# Designing an antibody Fv against the toxin RelE

The surface covered by this antibody Fv took in the N-terminal stretch of its target, a loop carrying a tyrosine and an asparagine, and the C-terminal helix and tail. The target was the addiction module toxin RelE from the Patescibacteria group. Every structure and binding change here came from computer modelling, and none was measured.

Target sequence: MKLKIHYHRSNSGRNVISDYINLLDKKIQYEIYSFLKRFENDFHFRQYPHCKKITKDVFEIRIKIKDSYRILYGFIYNGAVVFLHIFKKKTNKIPKKDLKLAINRLKSYEQ

Starting Fv: VH: EVQLQQSGPELVKPGASVKVSCKASGYDITRYATYWVKQNHGESLEWIAYIFARLFFTFYNQKFQGKATVTLDKSSSTAFMHLNSLTSEDSAVYYCARLSKKSAFWGQGTLVTVSA VL: QAVVTQESALTTSPGETVTLTCRSSTGAITDGHYPNWVQEKPDHLFSGLIGVRSNRFPGVPARFSGSLTGDKAVLTITGAQTEDEAIYFCALAYNGHLVFGGGTKLTVL

Predicted starting complex, target first:
Amino acid sequence: MKLKIHYHRSNSGRNVISDYINLLDKKIQYEIYSFLKRFENDFHFRQYPHCKKITKDVFEIRIKIKDSYRILYGFIYNGAVVFLHIFKKKTNKIPKKDLKLAINRLKSYEQ
Amino acid sequence: EVQLQQSGPELVKPGASVKVSCKASGYDITRYATYWVKQNHGESLEWIAYIFARLFFTFYNQKFQGKATVTLDKSSSTAFMHLNSLTSEDSAVYYCARLSKKSAFWGQGTLVTVSA
Amino acid sequence: QAVVTQESALTTSPGETVTLTCRSSTGAITDGHYPNWVQEKPDHLFSGLIGVRSNRFPGVPARFSGSLTGDKAVLTITGAQTEDEAIYFCALAYNGHLVFGGGTKLTVL
């Protein structure tokens, strides 16, 4: 079965993931969305080295184009994926602020 | 206390439509997925759809696309399922449920009978 | 499309331990299928029992336990009671799709 993906929305209903991507250069947008289509349809793109578990509940998608992009995601009850946050990676480690944001966003879908 | 209260039984003619309601109390209905489930005469269960209002998402079992439409009204804390173009095969008991990793709550069911 | 298979009927006696099984047509059941168990008593009274393999929901008697054994999800009732006579459904999630088994009718004599 095709993986169901949800995108985190702000309290005002804005899709925070697509908002970020849509501000990027158009060529980069196509490459990111192309990768996300593979992630959705191909189990190999859901494993290392394309994806990595970061915490108990938060995972990263690793997208290397010209720059290195990360999408942090988690799973909800029914096994669907929620894309929580996207950022450009500038260092070897995920910044604490980006990880904390993703963790907090994921909690809004529990319980 | 968490409670899901569904609308009463419906007796309708073939070709008609029905709208089943599911009123949630004791929690914020937008923070949980509300599932809709059909129970057939043979007691088998089929998942119809879920609505997750915080995400602005609905997701349907392909079998029920075009048949069912799920919506939610935050102000009344009520989820709705609309079934169109009813046939005798749609006669069943329909449930709403709040399902999560930590808990499960089911409505009492709504009997829909499609009869000429 | 995934098929979830359960025993159609089982009979037990009060005080006995009974095991209900749940199989996936796609292969071994894992925590990623979110295996869960639901009890249906007369007049369409549905109650969740077990979520995500073994998590007993609040208020569910301790005699109910869930596990993954081999390729299957398993519901065990240790010391069955007459009020446990019911239909038991397992449900599995496949990438956001929820699929129910056919249900097991448990008779307690």

HC and LC mark the antibody's heavy and light chain residues, and unmarked residues are the target's. Numbering is sequential along each chain. Each step was compared with the baseline, the best design up to that point.

## The light chain loops at M1 and N78

Step 1 combined HC S100Y, LC Y94R and LC G96N. HC S100 had grazed Y77 and Q111, LC Y94 had rested on M1, and LC G96 had shared a backbone hydrogen bond with N78. The mutations left the predicted hold on the target far looser. No reliable pose emerged, so the cause was unclear, though a side chain in place of the glycine may have crowded N78.

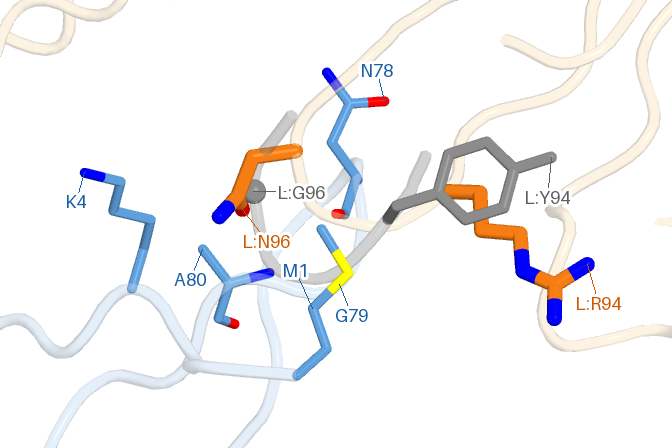
LC G96N and LC Y94R near M1, K4 and N78, with old side chains in gray, new ones in orange and target residues in blue. In every panel, a dashed line is a polar contact in that particular model; the discussion ignores those that don't recur across predictions.

Step 2 tried HC R54E with LC Y34H, N95D and G96S. HC R54 had hydrogen-bonded to N11, LC Y34 had lain along I76 to G79, LC N95 had engaged M1, L3 and K4, and LC G96 had bonded to N78. The computed verdict was strongly destabilizing for binding. Again the complex could not be modelled with confidence, and no single mutation could be blamed.

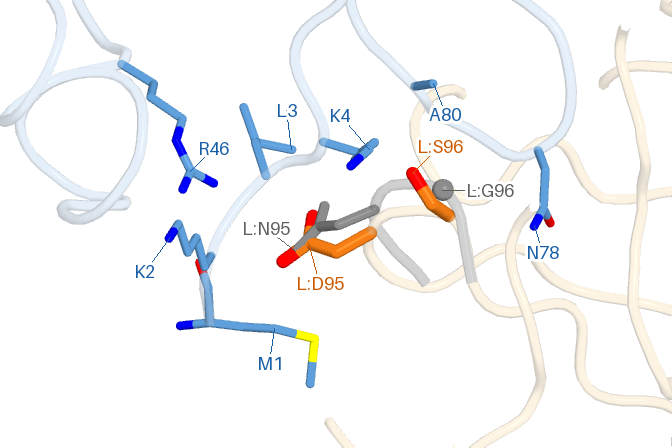
LC N95D and LC G96S beside M1 to K4 and N78.

Step 3 was LC H97R, replacing a histidine that had leaned on M1. The predicted strength of binding grew, and this became the baseline. The arginine only brushed N78, but LC N95 and HC F57 gained contacts with K4, so the benefit probably came through its neighbours.

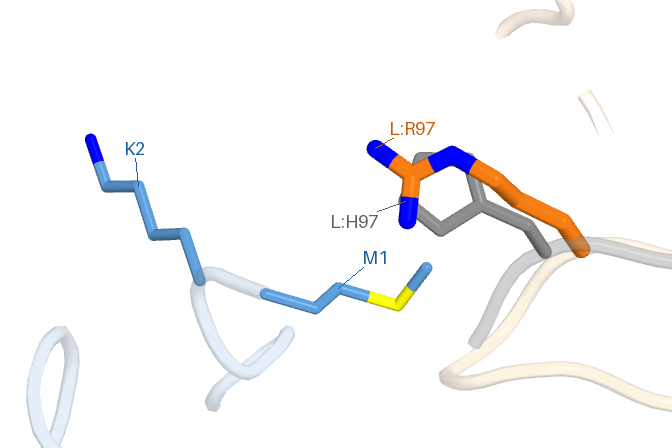
LC H97R near M1 and K2.

## HC CDR1 and the C-terminal tail

Step 4 introduced HC Y32H, A33M and T34V, at positions that had no steady target contact in the baseline. Modelled binding increased, and all three were carried forward. HC H32 packed on Q111 and hydrogen-bonded to it, HC M33 lightly touched I76 and N78, and HC V34 stayed out of contact. HC L55 and F57 also gained contacts with the helix at S108 and Y109. A better fit around the C-terminus seemed plausible, but the credit belonged to the group.

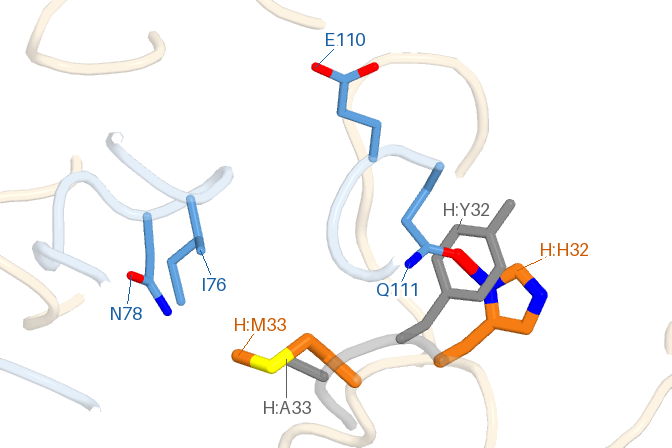
HC Y32H and HC A33M with I76, N78, E110 and Q111.

Step 5, HC H32Q, swapped out the histidine bonded to Q111. The expected hold was neither tighter nor looser, so the histidine stayed. Glutamine scarcely reached Q111, while LC N36 gained a hydrogen bond to Y77. The bond to the tail was apparently dispensable, or its loss was offset.

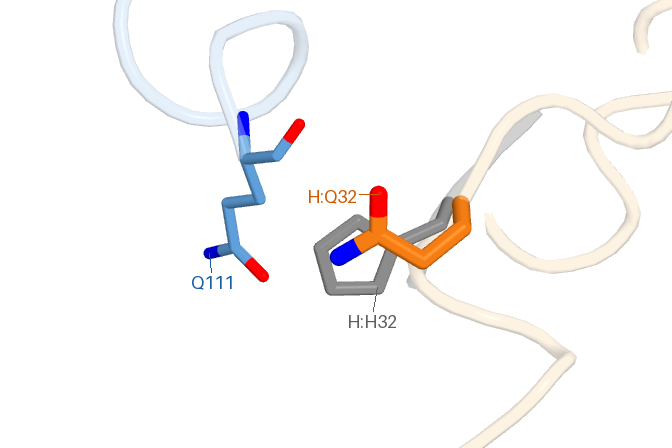
HC H32Q next to Q111.

## Contacts at Y109 and the N-terminus

Step 6 brought together HC F52S, HC L99Y, LC N95H and LC G96S. The old residues had touched Y109, Y77 (faintly), M1 and L3, and N78, respectively. This set was predicted to hinder binding severely. No trustworthy pose was available to explain why, but as in steps 1 and 2, LC G96 had been replaced.

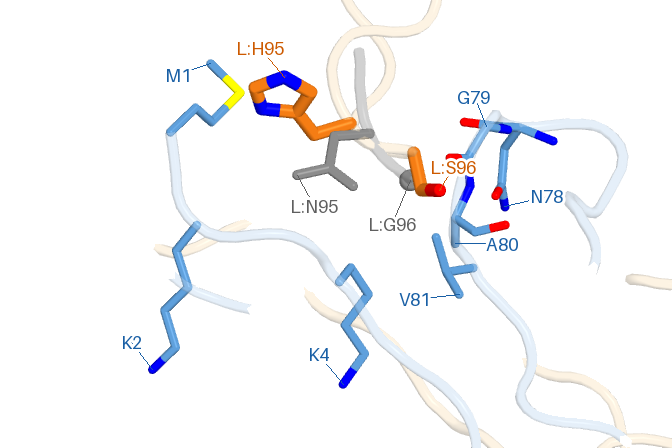
LC N95H and LC G96S near M1, K4 and N78, with the variant laid onto the earlier design's pose.

Step 7, LC N95F, changed an asparagine that had sat against M1 and L3. It left the predicted hold about as it was and was not adopted. Phenylalanine covered the same residues and made a backbone hydrogen bond with K4, while HC H32 and S100 lost their bonds to Q111 and Y77. Main-chain bonding needs no particular side chain, which may explain the tolerance.

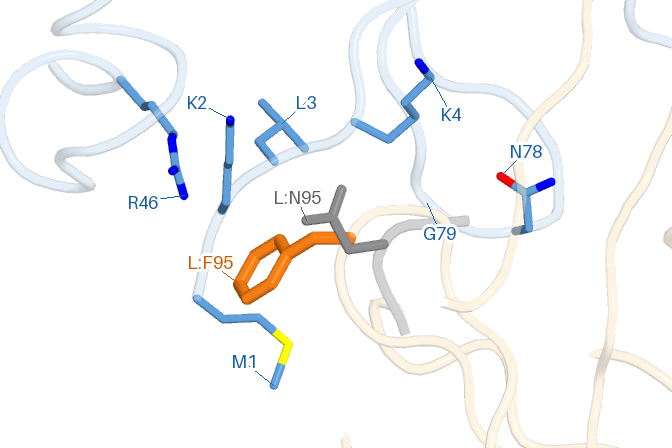
LC N95F among M1, L3, K4 and R46.

Step 8, HC F52Y, added a hydroxyl to the ring that had packed on Y109. The modelled verdict was destabilizing for binding. Tyrosine kept that packing and even bonded to the S108 backbone. HC H32 and S100 lost their bonds, but that had also happened in step 7 without harm, so the contacts did not explain the drop. Stripping water from the hydroxyl may have cost more than its new bond repaid.

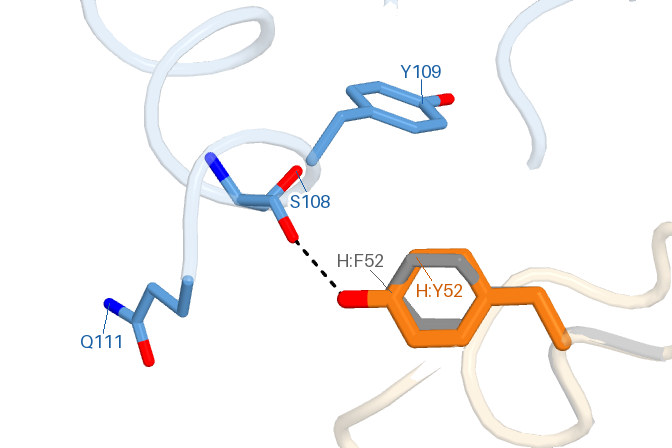
HC F52Y with S108, Y109 and Q111.

Step 9, LC N95Y, put another aromatic in place of the asparagine on M1 and L3. The computed strength of binding persisted, and the baseline was unchanged. Tyrosine made the same contacts as phenylalanine, suggesting that this position had room for a ring but gained little from one.

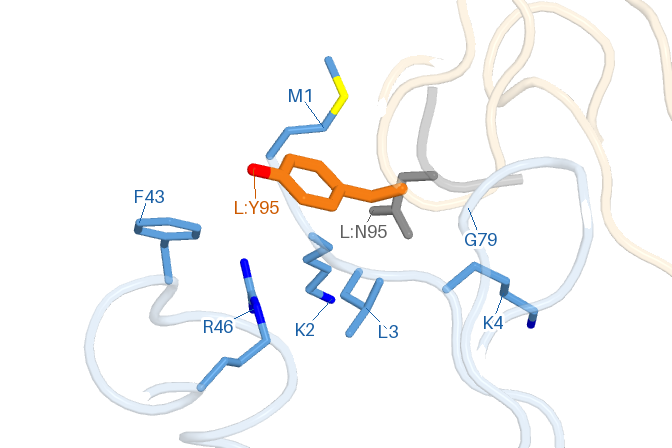
LC N95Y near M1, L3, F43 and R46.

## The Y77–N78 loop and the H6 strand

Step 10 combined HC Y35N, HC F52I, LC A93R and LC G96T. HC Y35 and LC G96 had hydrogen-bonded to N78, LC A93 had packed on it, and HC F52 had contacted Y109. Predicted binding decreased sharply. The Fv shifted on the target: HC N35 made no steady contact, HC I52 moved onto Y77, LC T96 met K4 and A80, and HC Y50 lost its packing on H6 and N78. LC R93 did bond to the N78 backbone, but the larger light chain residues and the missing tyrosine had probably disrupted the pocket around N78.

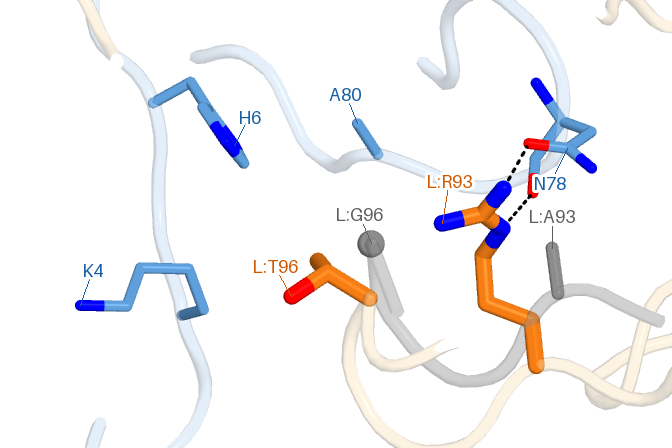
LC G96T and LC A93R with K4, H6, N78 and A80.

Step 11 tried HC F57Y, F59M and K102E with LC Y34T. HC F57 had rested on H6 and Y109, HC F59 on K4, and HC K102 on Q111, while LC Y34 had spanned I76 to G79. The expected hold was looser. HC Y57 bonded to K4 and stayed on H6 but left Y109, HC M59 remained on K4, HC E102 lost contact, and LC T34 reached only Y77. With HC Y50 also losing packing, reduced aromatic coverage was one possible cause.

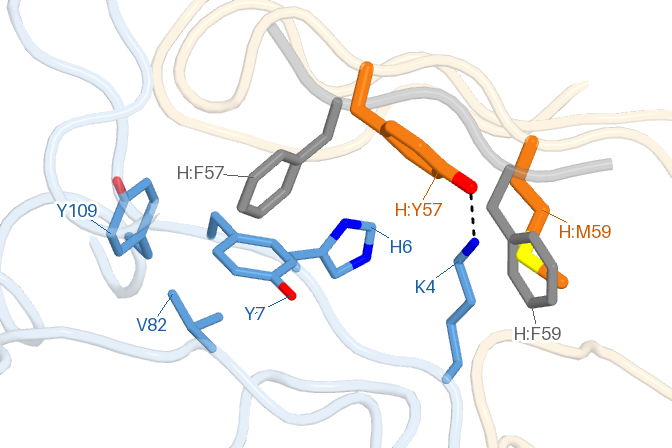
HC F57Y and HC F59M near K4, H6 and Y109.

Step 12 made HC M33I, HC K101L and LC Y94T. HC M33 had skimmed I76 and N78, HC K101 had lain on Y77, and LC Y94 had no steady contact by then. The set was binding-neutral in the model and was not kept. HC I33 and L101 both packed on Y77, and LC T94 just reached N78. Leucine probably supplied much the same nonpolar contact as the lysine's carbon chain had.

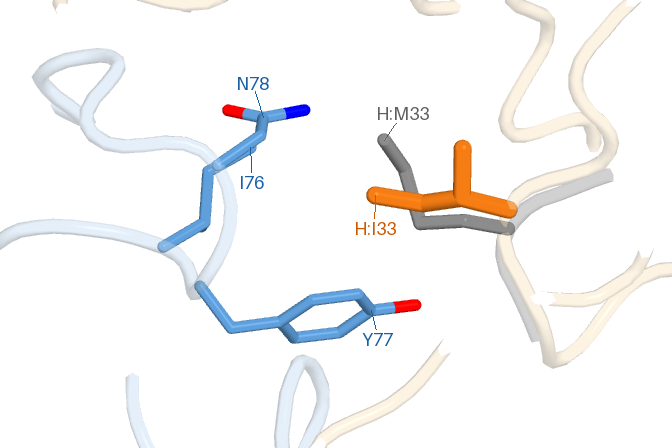
HC M33I beside I76, Y77 and N78.

Step 13 combined HC R31N, L55T and F57Y. HC R31 had grazed Q111, HC L55 had covered S108 and Y109, and HC F57 had touched H6 and Y109. The mutations left the predicted hold looser. HC N31 reached S108, HC T55 turned to R9, and HC Y57 bonded to Y7 and R9, but neither of the latter two touched Y109 any more. As in step 11, new polar contacts seemed a poor trade for hydrophobic packing.

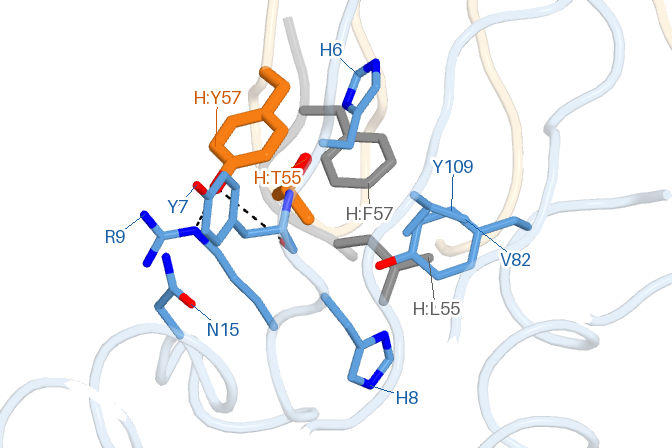
HC F57Y and HC L55T with H6, Y7, R9 and Y109.

## The edges of the interface

Step 14, HC T58D, replaced a threonine in marginal contact with K4 and H6. The computed verdict was stabilizing for binding, and it joined the baseline. Aspartate only brushed H6, and LC N95 regained packing on K4, which hardly explained the gain. Longer-range attraction to this lysine- and arginine-rich target may have contributed.

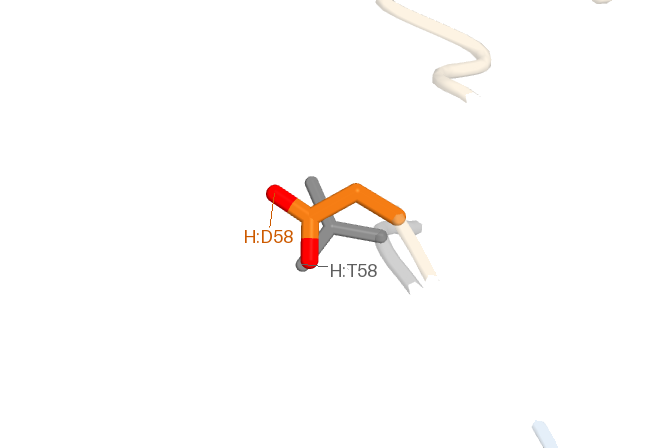
HC T58D, with no target residue close enough to be drawn.

Step 15 paired HC K101R with LC Y34S, P35I and F57L. HC K101 had only lightly touched Y77 in this baseline, LC Y34 had lined I76 to G79, and the other two had no steady contact. The predicted strength of binding grew, and all four were kept. HC R101 packed on Y77 and formed salt bridges with D57 and E110, as arginine's broad, flat charged group is well suited to do. LC S34 barely met Y77, and LC I35 and L57 stayed clear of the target. The salt bridges were the likeliest reason, although the arginine was never tested alone.

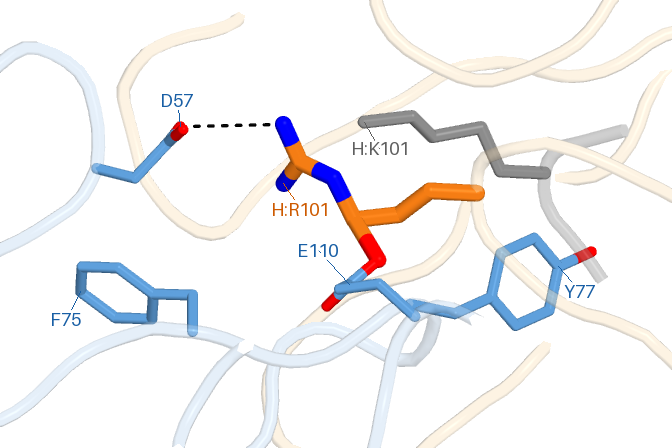
HC K101R among D57, F75, Y77 and E110.

## What the RelE surface wanted

The best design overall came from step 15 and was predicted to bind far better than the start, with a confidently modelled interface. It carried HC Y32H, A33M, T34V, T58D and K101R, plus LC Y34S, P35I, F57L and H97R.

Final Fv: VH: EVQLQQSGPELVKPGASVKVSCKASGYDITRHMVYWVKQNHGESLEWIAYIFARLFFDFYNQKFQGKATVTLDKSSSTAFMHLNSLTSEDSAVYYCARLSRKSAFWGQGTLVTVSA VL: QAVVTQESALTTSPGETVTLTCRSSTGAITDGHSINWVQEKPDHLFSGLIGVRSNRLPGVPARFSGSLTGDKAVLTITGAQTEDEAIYFCALAYNGRLVFGGGTKLTVL

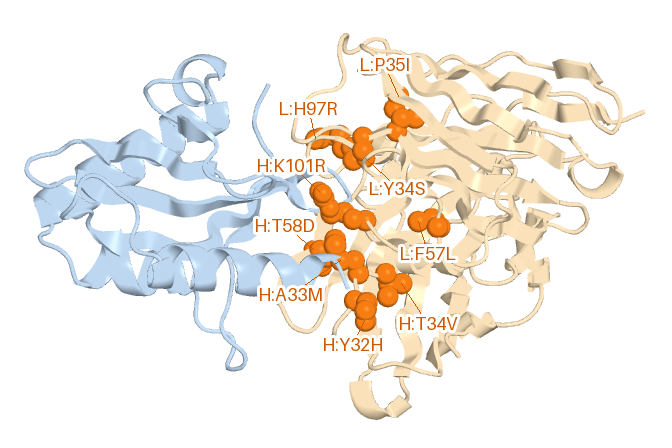
The whole final complex, with the target in pale blue, the Fv in pale orange and side chains that differ from the start as orange spheres.

The predictions favored enclosing Y77 and N78 with aromatic HC Y35 and Y50, nonpolar HC L99, small LC A93 and the backbone of LC CDR3. They favored hydrophobic HC F52, L55 and F57 against Y109, with rings also on H6 and K4. At the edges, they favored acidic HC D58 and a design with HC R101 facing D57 and E110. That design also paired LC D31 with K53 and LC R53 with D57. HC 32 tolerated glutamine and LC 95 tolerated aromatics, while LC Y34 was not indispensable.

The main thing to avoid was replacing LC G96: every such variant was predicted to bind far worse, though always with other mutations present. The predictions also disfavored tyrosine at HC 52 and both combinations containing HC F57Y, despite the hydrogen bonds those tyrosines added.